The target is a bacterial DNA-binding transcriptional regulator of the MerR family, or possibly one domain of it.

Target sequence: MATTRYCLVRYEEAGQYLRIEQVAEACGVHPELIDRFVRLGLIDPVDNESELLLFELDTVPLVRKIIRLRNDLGINYAGVGVVIDLLDRLDSLERRIEILEEQIAKLIALAST

The binder is an antibody Fv, numbered sequentially along each chain.

Starting design: VH: QVQLVQSGAEVKKPGSSVKVSCKASGGSISYTPVSWVRQAPGQGLEWMGWIFPEEDDTNYAQKFQGRVIITADESSNTAYMELNSLKSEDTAVYYCAKREERYGSSGYYGSGTALAIWGQGTMVTVSS VL: DIVLTQTPLSLPVSLGDQASISCRSSQSLLSDRLYKRIHWYLQKPGQSPKLLIYKASKRASGVPDRFSGSGSGTDFTLKISRVEAEDLGVYFCSQPLYEFTYTFGAGTKLELK

Predicted structure:
Amino acid sequence: MATTRYCLVRYEEAGQYLRIEQVAEACGVHPELIDRFVRLGLIDPVDNESELLLFELDTVPLVRKIIRLRNDLGINYAGVGVVIDLLDRLDSLERRIEILEEQIAKLIALAST
Amino acid sequence: QVQLVQSGAEVKKPGSSVKVSCKASGGSISYTPVSWVRQAPGQGLEWMGWIFPEEDDTNYAQKFQGRVIITADESSNTAYMELNSLKSEDTAVYYCAKREERYGSSGYYGSGTALAIWGQGTMVTVSS
Amino acid sequence: DIVLTQTPLSLPVSLGDQASISCRSSQSLLSDRLYKRIHWYLQKPGQSPKLLIYKASKRASGVPDRFSGSGSGTDFTLKISRVEAEDLGVYFCSQPLYEFTYTFGAGTKLELK
Repeated sequence: MATTRYCLVRYEEAGQYLRIEQVAEACGVHPELIDRFVRLGLIDPVDNESELLLFELDTVPLVRKIIRLRNDLGINYAGVGVVIDLLDRLDSLERRIEILEEQIAKLIALAST
Repeated sequence: QVQLVQSGAEVKKPGSSVKVSCKASGGSISYTPVSWVRQAPGQGLEWMGWIFPEEDDTNYAQKFQGRVIITADESSNTAYMELNSLKSEDTAVYYCAKREERYGSSGYYGSGTALAIWGQGTMVTVSS
Repeated sequence: DIVLTQTPLSLPVSLGDQASISCRSSQSLLSDRLYKRIHWYLQKPGQSPKLLIYKASKRASGVPDRFSGSGSGTDFTLKISRVEAEDLGVYFCSQPLYEFTYTFGAGTKLELK
């Protein structure tokens, strides 16, 4: 199961995107649930000119997180959305801190030369 | 293309309640969230909350928590917003709005969370 | 709290002028989730708001190409290359908040000199 999912992800990396059926298969759910998440605004399909509904590879772990939060914590989708938004914000702030720390390290290095 | 038609204007006394309806046609009320946004005379737009009728999930702006109740009746294809304990500052035009719905001829939309479809608005006047 | 500050609040123009409207967020919009970017709406006198630009730069269906949106971080701009009479009204920027909620700028009124 885990090996199958990793092979699927490698395959889609060559194509860069997943179709709704592939996302659903990787998450062990019906495609209607993935569609529901799009309609709720919990996940966002790729903007493209084609009529195909496409998703980035990192949609799979996001969908798994949504399902886990819904099922394991028993919170509604509005609450799931809040948690995901807060985690997203935290992740962005951590990346900013890493960038600033690198800049500080470079300035310290310059002052030592 | 979904269209949203709202109930007519209302005049209310302070302390009372109002319930505004928003009926969808050309599509289902159920498949994307219905948001409620108000606009006091000469003022900007203020988001109040939304409902996702398919899951009966709601989310309310903190300012309105405890005073607003948003519901939907899928059989009549209608969403409702009820605002309780009305005050004069609740005088406003109340809009329902939805994100773009697109399964079918045009594929899924790229507009994301943007509110693409708006009702005509319902004026609620709160006066003594 | 996220505040959207629009400038100017009133923009007098002559027909055919180029117009530029600014929206500044009190908090950076550097989230990895593209659907959380600034959206722009036009409200003509006596009408409901209508979606004009979504995700900072993408035109809604039926919106003429004289409208363009740009910006990143905290600063966003809506431009109209040649103002027409039907463009008059109030322009609002909007941002989704952490908790699947929305905030709106105070509006910019585009009006004739």

The site is largely helical. The target's L40, L42 and A78 offer nonpolar surface, flanked by basic R36 and R39 and acidic D44, D47 and D85. Every structure and binding effect here comes from computation, not experiment. Each variant is compared with the parent, the best design so far, and its swaps are discarded unless it becomes the new parent.

## Variant 1: CDR-L3

Light-chain L97 grazes target D85, and light-chain F100 rests against target L42 and G81. Do L97F and F100W gain or lose affinity?

Prediction: They lose affinity. W100 spreads onto target L40, Y77 and A78, while F97 only brushes R89. Heavy-chain P33 loses target L40, so the added bulk may displace existing packing.

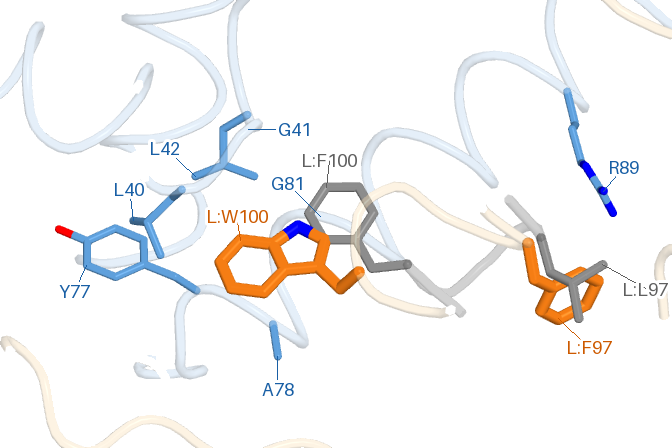
Light-chain F100W and L97F near target L40, L42, A78 and R89, with old side chains gray, new ones orange and target residues blue. Only one of the repeated predictions is pictured each time, with dashes for its possible hydrogen bonds; the text goes by what most predictions agree on, which may be fewer bonds.

## Variant 2: CDR-H2 and CDR-L3

Heavy-chain T58 skims target N76 and A78, and light-chain F100 lies on target L42 and G81. How do T58H and F100H affect binding?

Prediction: Neutral. H58 just reaches target A78, H100 has no lasting contact, and light-chain S31 gains a backbone hydrogen bond to target S92. The phenyl ring's packing appears replaceable.

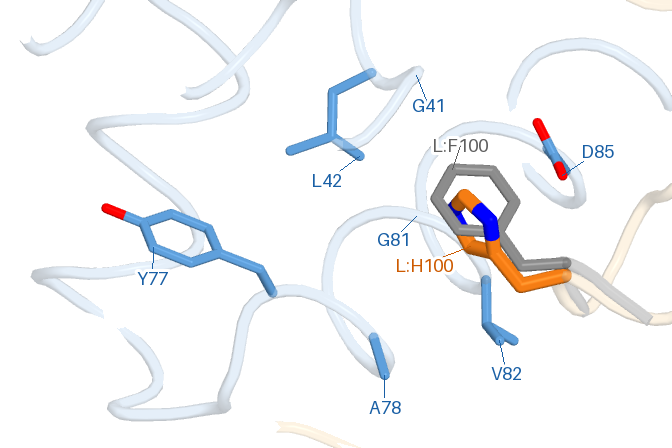
Light-chain F100H near target L42 and G81.

## Variant 3: CDR-H2

Heavy-chain D57 sits against target N76 and hydrogen-bonds to the Y77 backbone, while heavy-chain T58 is marginal. How does affinity change with D57V and T58I?

Prediction: It falls. Neither new residue holds a contact, and heavy-chain E54 loses its salt bridge to target R36. Valine's side chain cannot accept a hydrogen bond, a likely part of the cost.

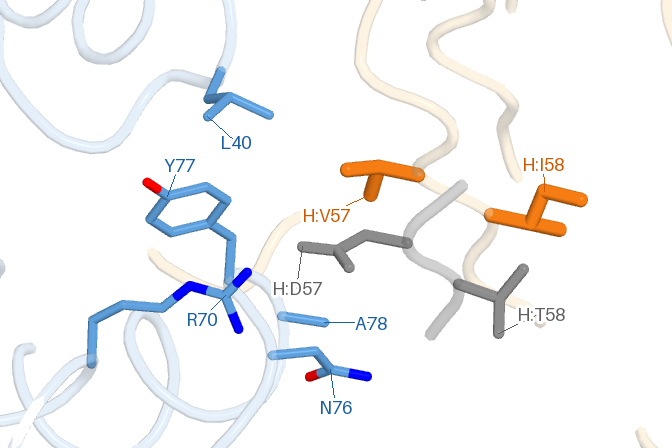
Heavy-chain D57V and T58I near target N76, Y77 and A78.

## Variant 4: CDR-H2 and CDR-L1

Heavy-chain F52 lies against target R36 and L40, and light-chain L30 grazes target S92 and R96. Do F52H and L30G improve binding, or are they a liability?

Prediction: They are a severe liability. No reliable binding mode emerges. Polar histidine may suit target L40 poorly, or glycine may loosen the light-chain loop.

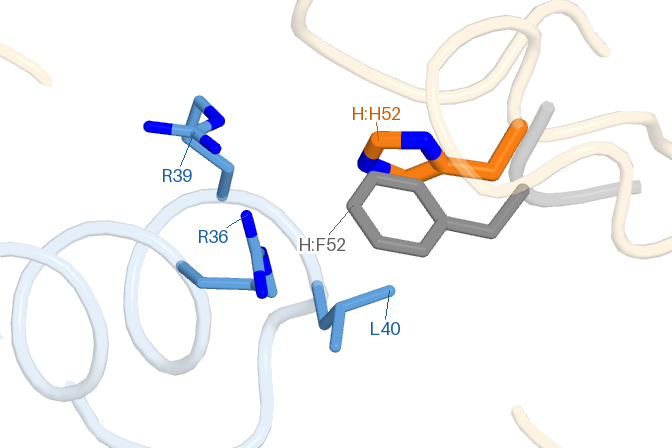
Heavy-chain F52H near target R36, R39 and L40.

## Variant 5: CDR-H1 and CDR-L1

Heavy-chain Y31 meets target R39 through packing and a backbone hydrogen bond. Light-chain R33 pairs with target D85, touches D88 and hydrogen-bonds to the L42 backbone. Could Y31F and R33L tighten the hold?

Prediction: No, the hold is far looser. The binder cannot be placed with confidence. Both swaps remove polar groups, but no contacts are available to show which matters.

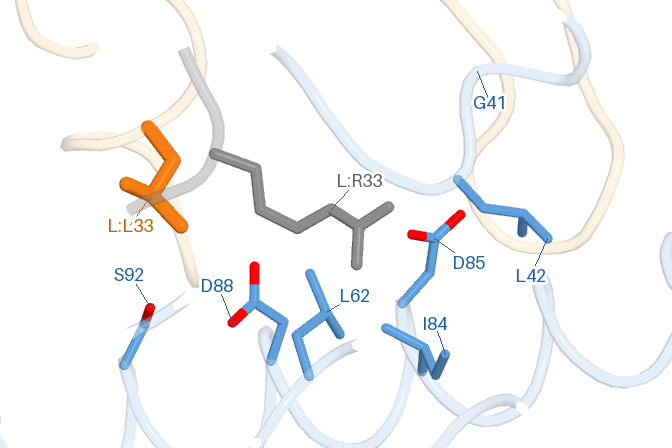
Light-chain R33L near target L42, D85 and D88, with the variant laid onto the parent's pose.

## Variant 6: CDR-H2 and CDR-L1

Heavy-chain E55 rests on target R36 and Y77 and forms salt bridges with R36 and R70. Light-chain S28 brushes target R96. Do E55L and S28D gain or lose affinity?

Prediction: Neither; affinity is about the same. L55 keeps the packing without the salt bridges, and D28 stays marginal. Shape may count for more than charge at heavy-chain position 55.

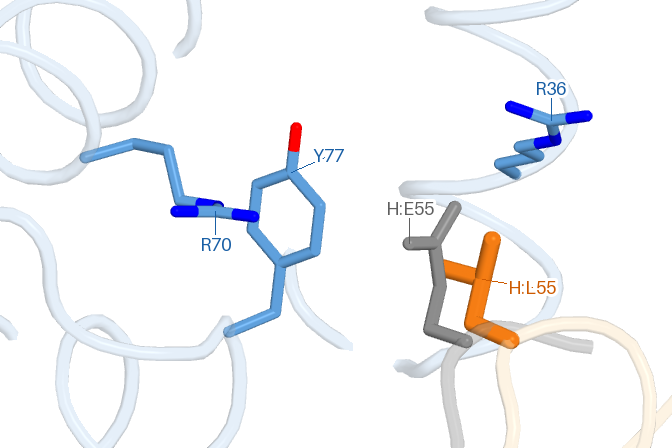
Heavy-chain E55L near target R36, R70 and Y77.

## Variant 7: CDR-L1 and CDR-L3

Light-chain R33 engages target L42, D85 and D88, and light-chain E99 leans on target V82. What is the effect of R33S and E99Q on binding?

Prediction: Positive, making this the new parent. S33 only skims target D88 and Q99 skims G41, but heavy-chain Y103 now packs against target E51 and L52 and hydrogen-bonds to the E51 backbone. The benefit may be indirect, with CDR-H3 settling more closely.

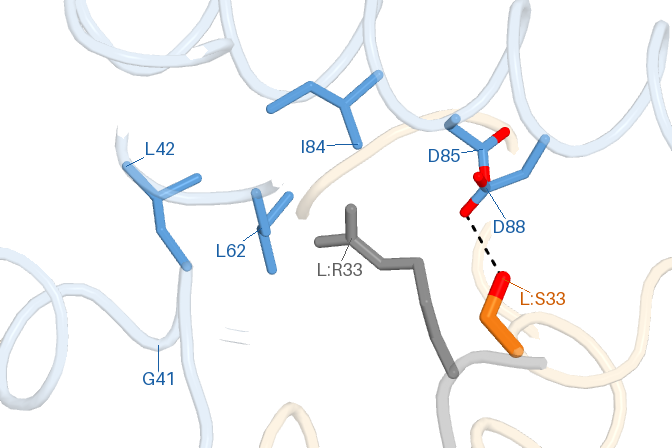
Light-chain R33S near target L42, D85 and D88.

## Variant 8: CDR-L1 and CDR-L2

Light-chain S33 grazes target D88, and light-chain K55 forms a salt bridge with target D44. What happens to affinity with S33A and K55R?

Prediction: It falls. A33 makes no steady contact, R55 only brushes target D44 and D47, and heavy-chain Y103 slips off target L52 and L53. Arginine keeps the charge, but its shape may fit less well.

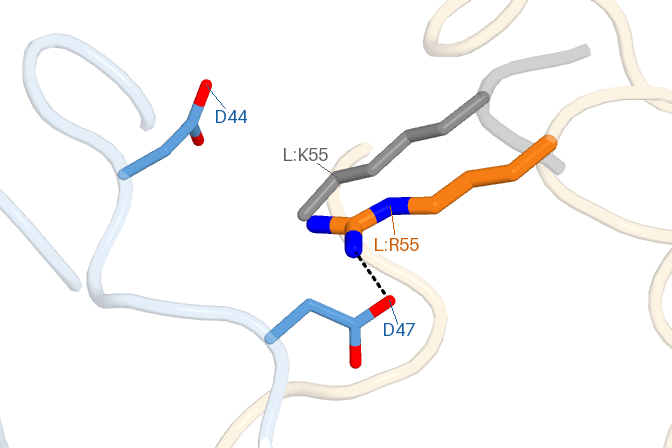
Light-chain K55R near target D44 and D47.

## Variant 9: CDR-H1 and CDR-H3

Heavy-chain Y31 contacts target R39. Heavy-chain Y108 covers target P45 and L53 and shares a backbone hydrogen bond with N48. Are Y31F and Y108R an improvement or a liability?

Prediction: A liability. F31 retains the contacts with target R39, but R108 disengages and heavy-chain Y103 loses target E51 and L52. Putting a charge in place of a ring on nonpolar surface is the likelier cause.

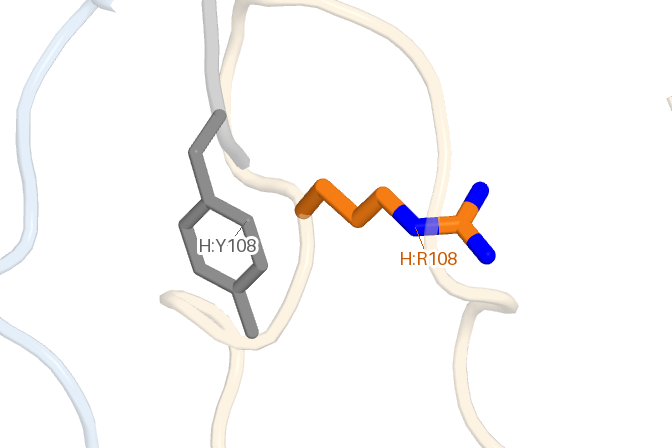
Heavy-chain Y108R, with the parent laid onto the new pose and no target residue close enough to draw.

## Variant 10: CDR-H1 and CDR-H3

Heavy-chain P33 sits on target L40, and heavy-chain S106 skims target N48 and E49. Could P33D and S106A give a tighter hold?

Prediction: No, a much looser one. No dependable pose is found. Aspartate would put a charge against leucine and remove proline's rigidity, making it the stronger suspect.

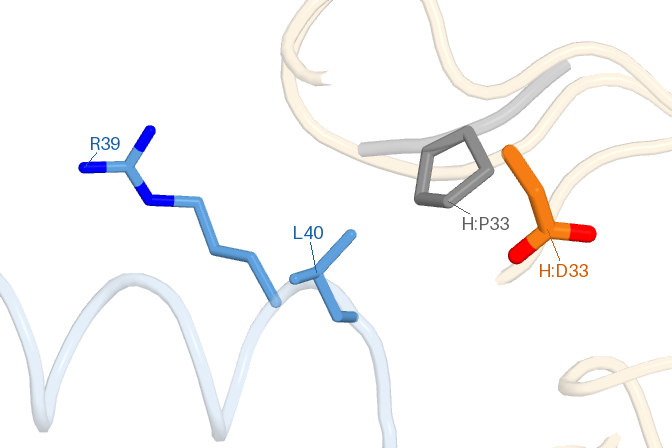
Heavy-chain P33D near target R39 and L40.

## Variant 11: CDR-H1 and CDR-H2

Heavy-chain Y31 lies against target R39, and heavy-chain D57 hydrogen-bonds to target N76 and the Y77 backbone. Do Y31K and D57R gain or lose affinity?

Prediction: They lose a great deal, and the binder's placement becomes uncertain. Lysine may be repelled by target R39, while arginine cannot accept hydrogen bonds as aspartate does.

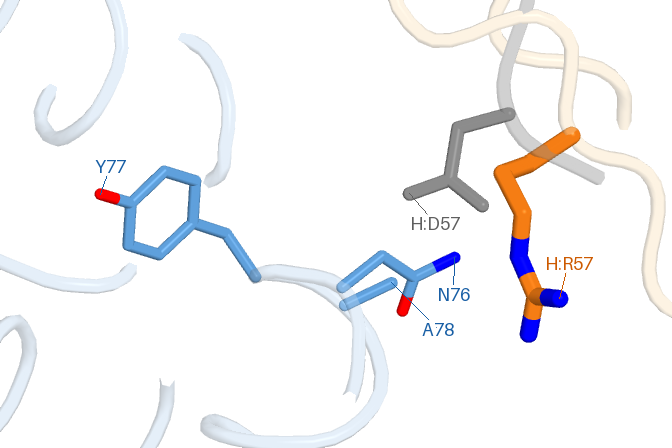
Heavy-chain D57R near target N76, Y77 and A78.

## Variant 12: CDR-H3 and CDR-L1

Heavy-chain S106 grazes target N48 and E49, and light-chain R37 forms a salt bridge with target D85. What do S106T and R37Y do to binding?

Prediction: Negative. T106 packs against target E49, but Y37 holds no contact. Light-chain K36 takes over target D85, so heavy-chain Y103's weakened grip on target E51 and L52 may matter as well.

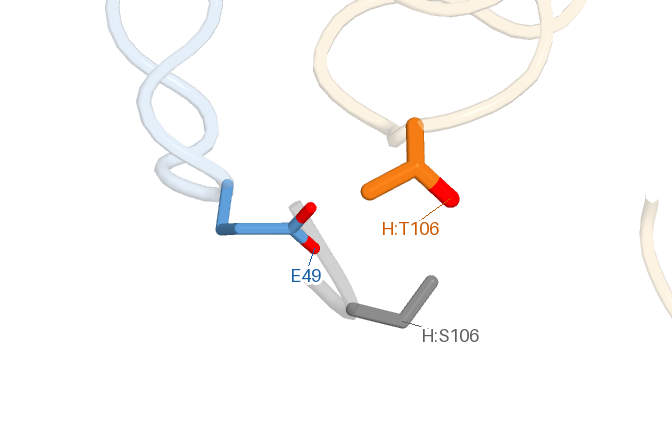
Heavy-chain S106T near target E49, with the parent laid onto the new pose.

## Variant 13: CDR-H1 and CDR-H3

Heavy-chain T32 touches target R39, and heavy-chain Y103 lies along target E51, L52 and L53. How does affinity respond to T32Y and Y103M?

Prediction: It holds roughly steady. Y32 keeps target R39, while M103 lets go. The binder shifts, and heavy-chain R102 and Y109 reach target D35, which may offset the loss.

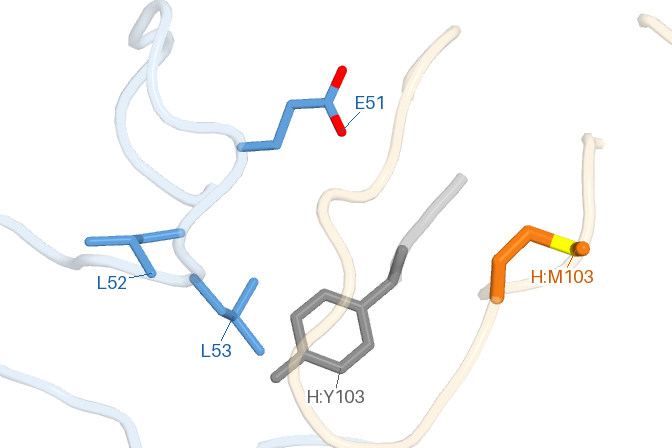
Heavy-chain Y103M near target E51, L52 and L53.

## Variant 14: CDR-H2 and CDR-H3

Heavy-chain W50 covers target L40 and A78, and heavy-chain S105 brushes target E49 and E51. Do W50G and S105D help binding or hinder it?

Prediction: They hinder it. Neither new residue keeps a contact, the pose moves, and heavy-chain T32 and P33 leave target R39 and L40. Removing the indole probably leaves a gap over nonpolar surface.

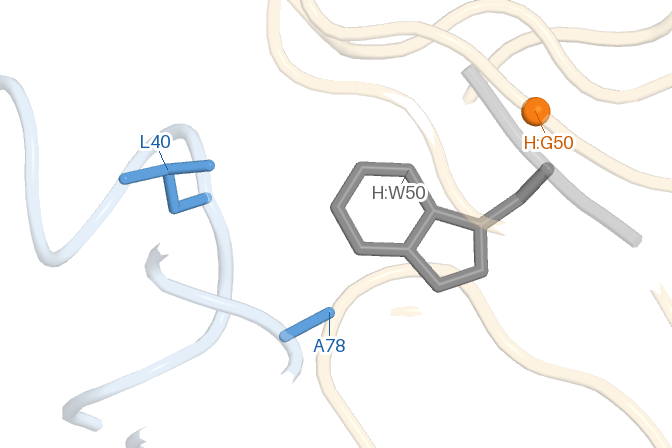
Heavy-chain W50G near target L40 and A78.

## Variant 15: CDR-H2

Heavy-chain F52 rests on target R36 and L40, and heavy-chain D57 hydrogen-bonds to target N76 and Y77. Could F52Y and D57Y strengthen the hold?

Prediction: No, it is far looser. Y52 keeps target L40 but loses R36, and Y57 trades its hydrogen bonds for packing on A78. This region seems to have little room for larger side chains.

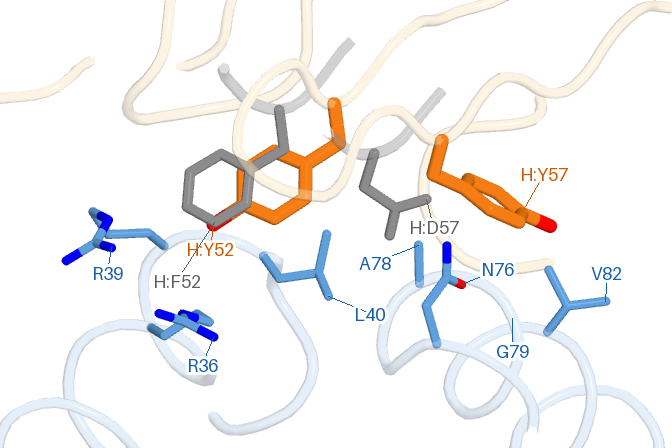
Heavy-chain F52Y and D57Y near target R36, L40, N76 and A78.

## Variant 16: CDR-L1 and CDR-L3

Light-chain S33 skims target D88, and light-chain F100 packs against target L40, L42 and A78. Do S33R and F100L gain or lose affinity?

Prediction: They gain affinity, and this becomes the parent. The pose shifts: the restored R33 pairs with a new partner, target D58, while L100 only brushes R39, L40 and G41. Heavy-chain Y31 gains a hydrogen bond to target D35, and light-chain R37 to the target's G41 backbone. The smaller leucine may permit this reseating, though neither swap is tested alone.

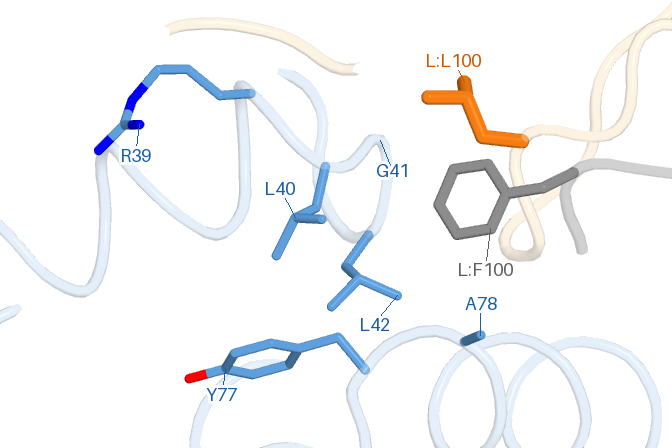
Light-chain F100L near target R39, L40, G41 and L42.

## Variant 17: CDR-H3 and CDR-L3

Heavy-chain S105 has no steady contact. Light-chain Q99 rests on target G81 and V82 and hydrogen-bonds to D85 through both side chain and backbone. What is the effect of S105E and Q99E on binding?

Prediction: Neutral. E105 stays unengaged. E99 keeps target V82 and the backbone bond but brings like charge near D85. The contacts look poorer and do not explain the unchanged result.

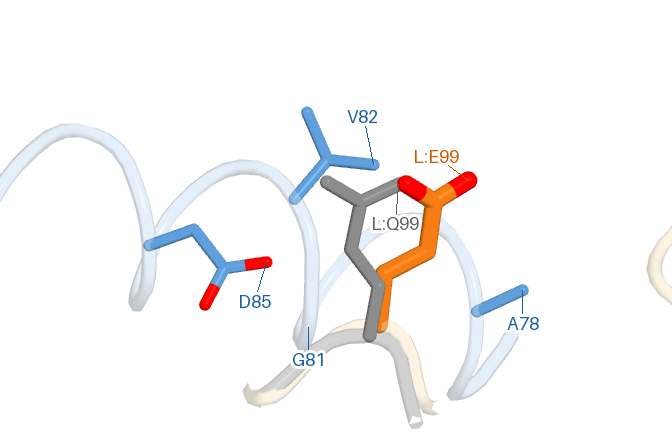
Light-chain Q99E near target G81, V82 and D85.

## The resulting design

Variant 16 is the best overall, with far better predicted binding than the start and a moderately confident interface. Because light-chain position 33 returns to arginine, the only net swaps are light-chain E99Q and F100L.

Final design: VH: QVQLVQSGAEVKKPGSSVKVSCKASGGSISYTPVSWVRQAPGQGLEWMGWIFPEEDDTNYAQKFQGRVIITADESSNTAYMELNSLKSEDTAVYYCAKREERYGSSGYYGSGTALAIWGQGTMVTVSS VL: DIVLTQTPLSLPVSLGDQASISCRSSQSLLSDRLYKRIHWYLQKPGQSPKLLIYKASKRASGVPDRFSGSGSGTDFTLKISRVEAEDLGVYFCSQPLYQLTYTFGAGTKLELK

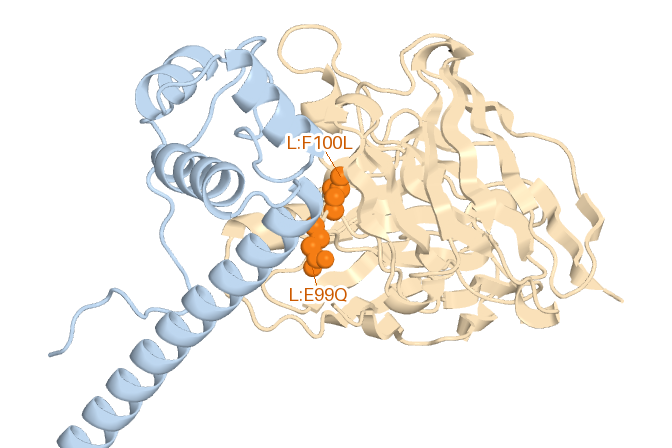
The whole final complex, with the target pale blue, the binder pale orange and side chains that differ from the start as orange spheres.

## What this target wants

Since swaps come in pairs, preferences at single positions are inferences. The predictions favor keeping heavy-chain W50 and F52 as hydrophobic rings over target A78 and L40, with a small hydrogen-bond acceptor, heavy-chain D57, at target N76 and Y77. They also favor an aromatic heavy-chain Y31 against target R39. Heavy-chain E54 pairs with target R36 and R39, while heavy-chain position 55 tolerates leucine.

Elsewhere the modelled interface matches basic residues to target acids: heavy-chain R102 to D35, and light-chain R33 to D58, R37 to D44, and K55 and K58 to D47. Light-chain Y98 and Q99 supply packing and hydrogen bonds around target G81 and D85, and modest bulk appears to suit light-chain position 100.

The predictions disfavor charge against nonpolar surface, positive charge beside target R39, replacing heavy-chain D57, and crowding the patch around target L40 and A78 with larger rings.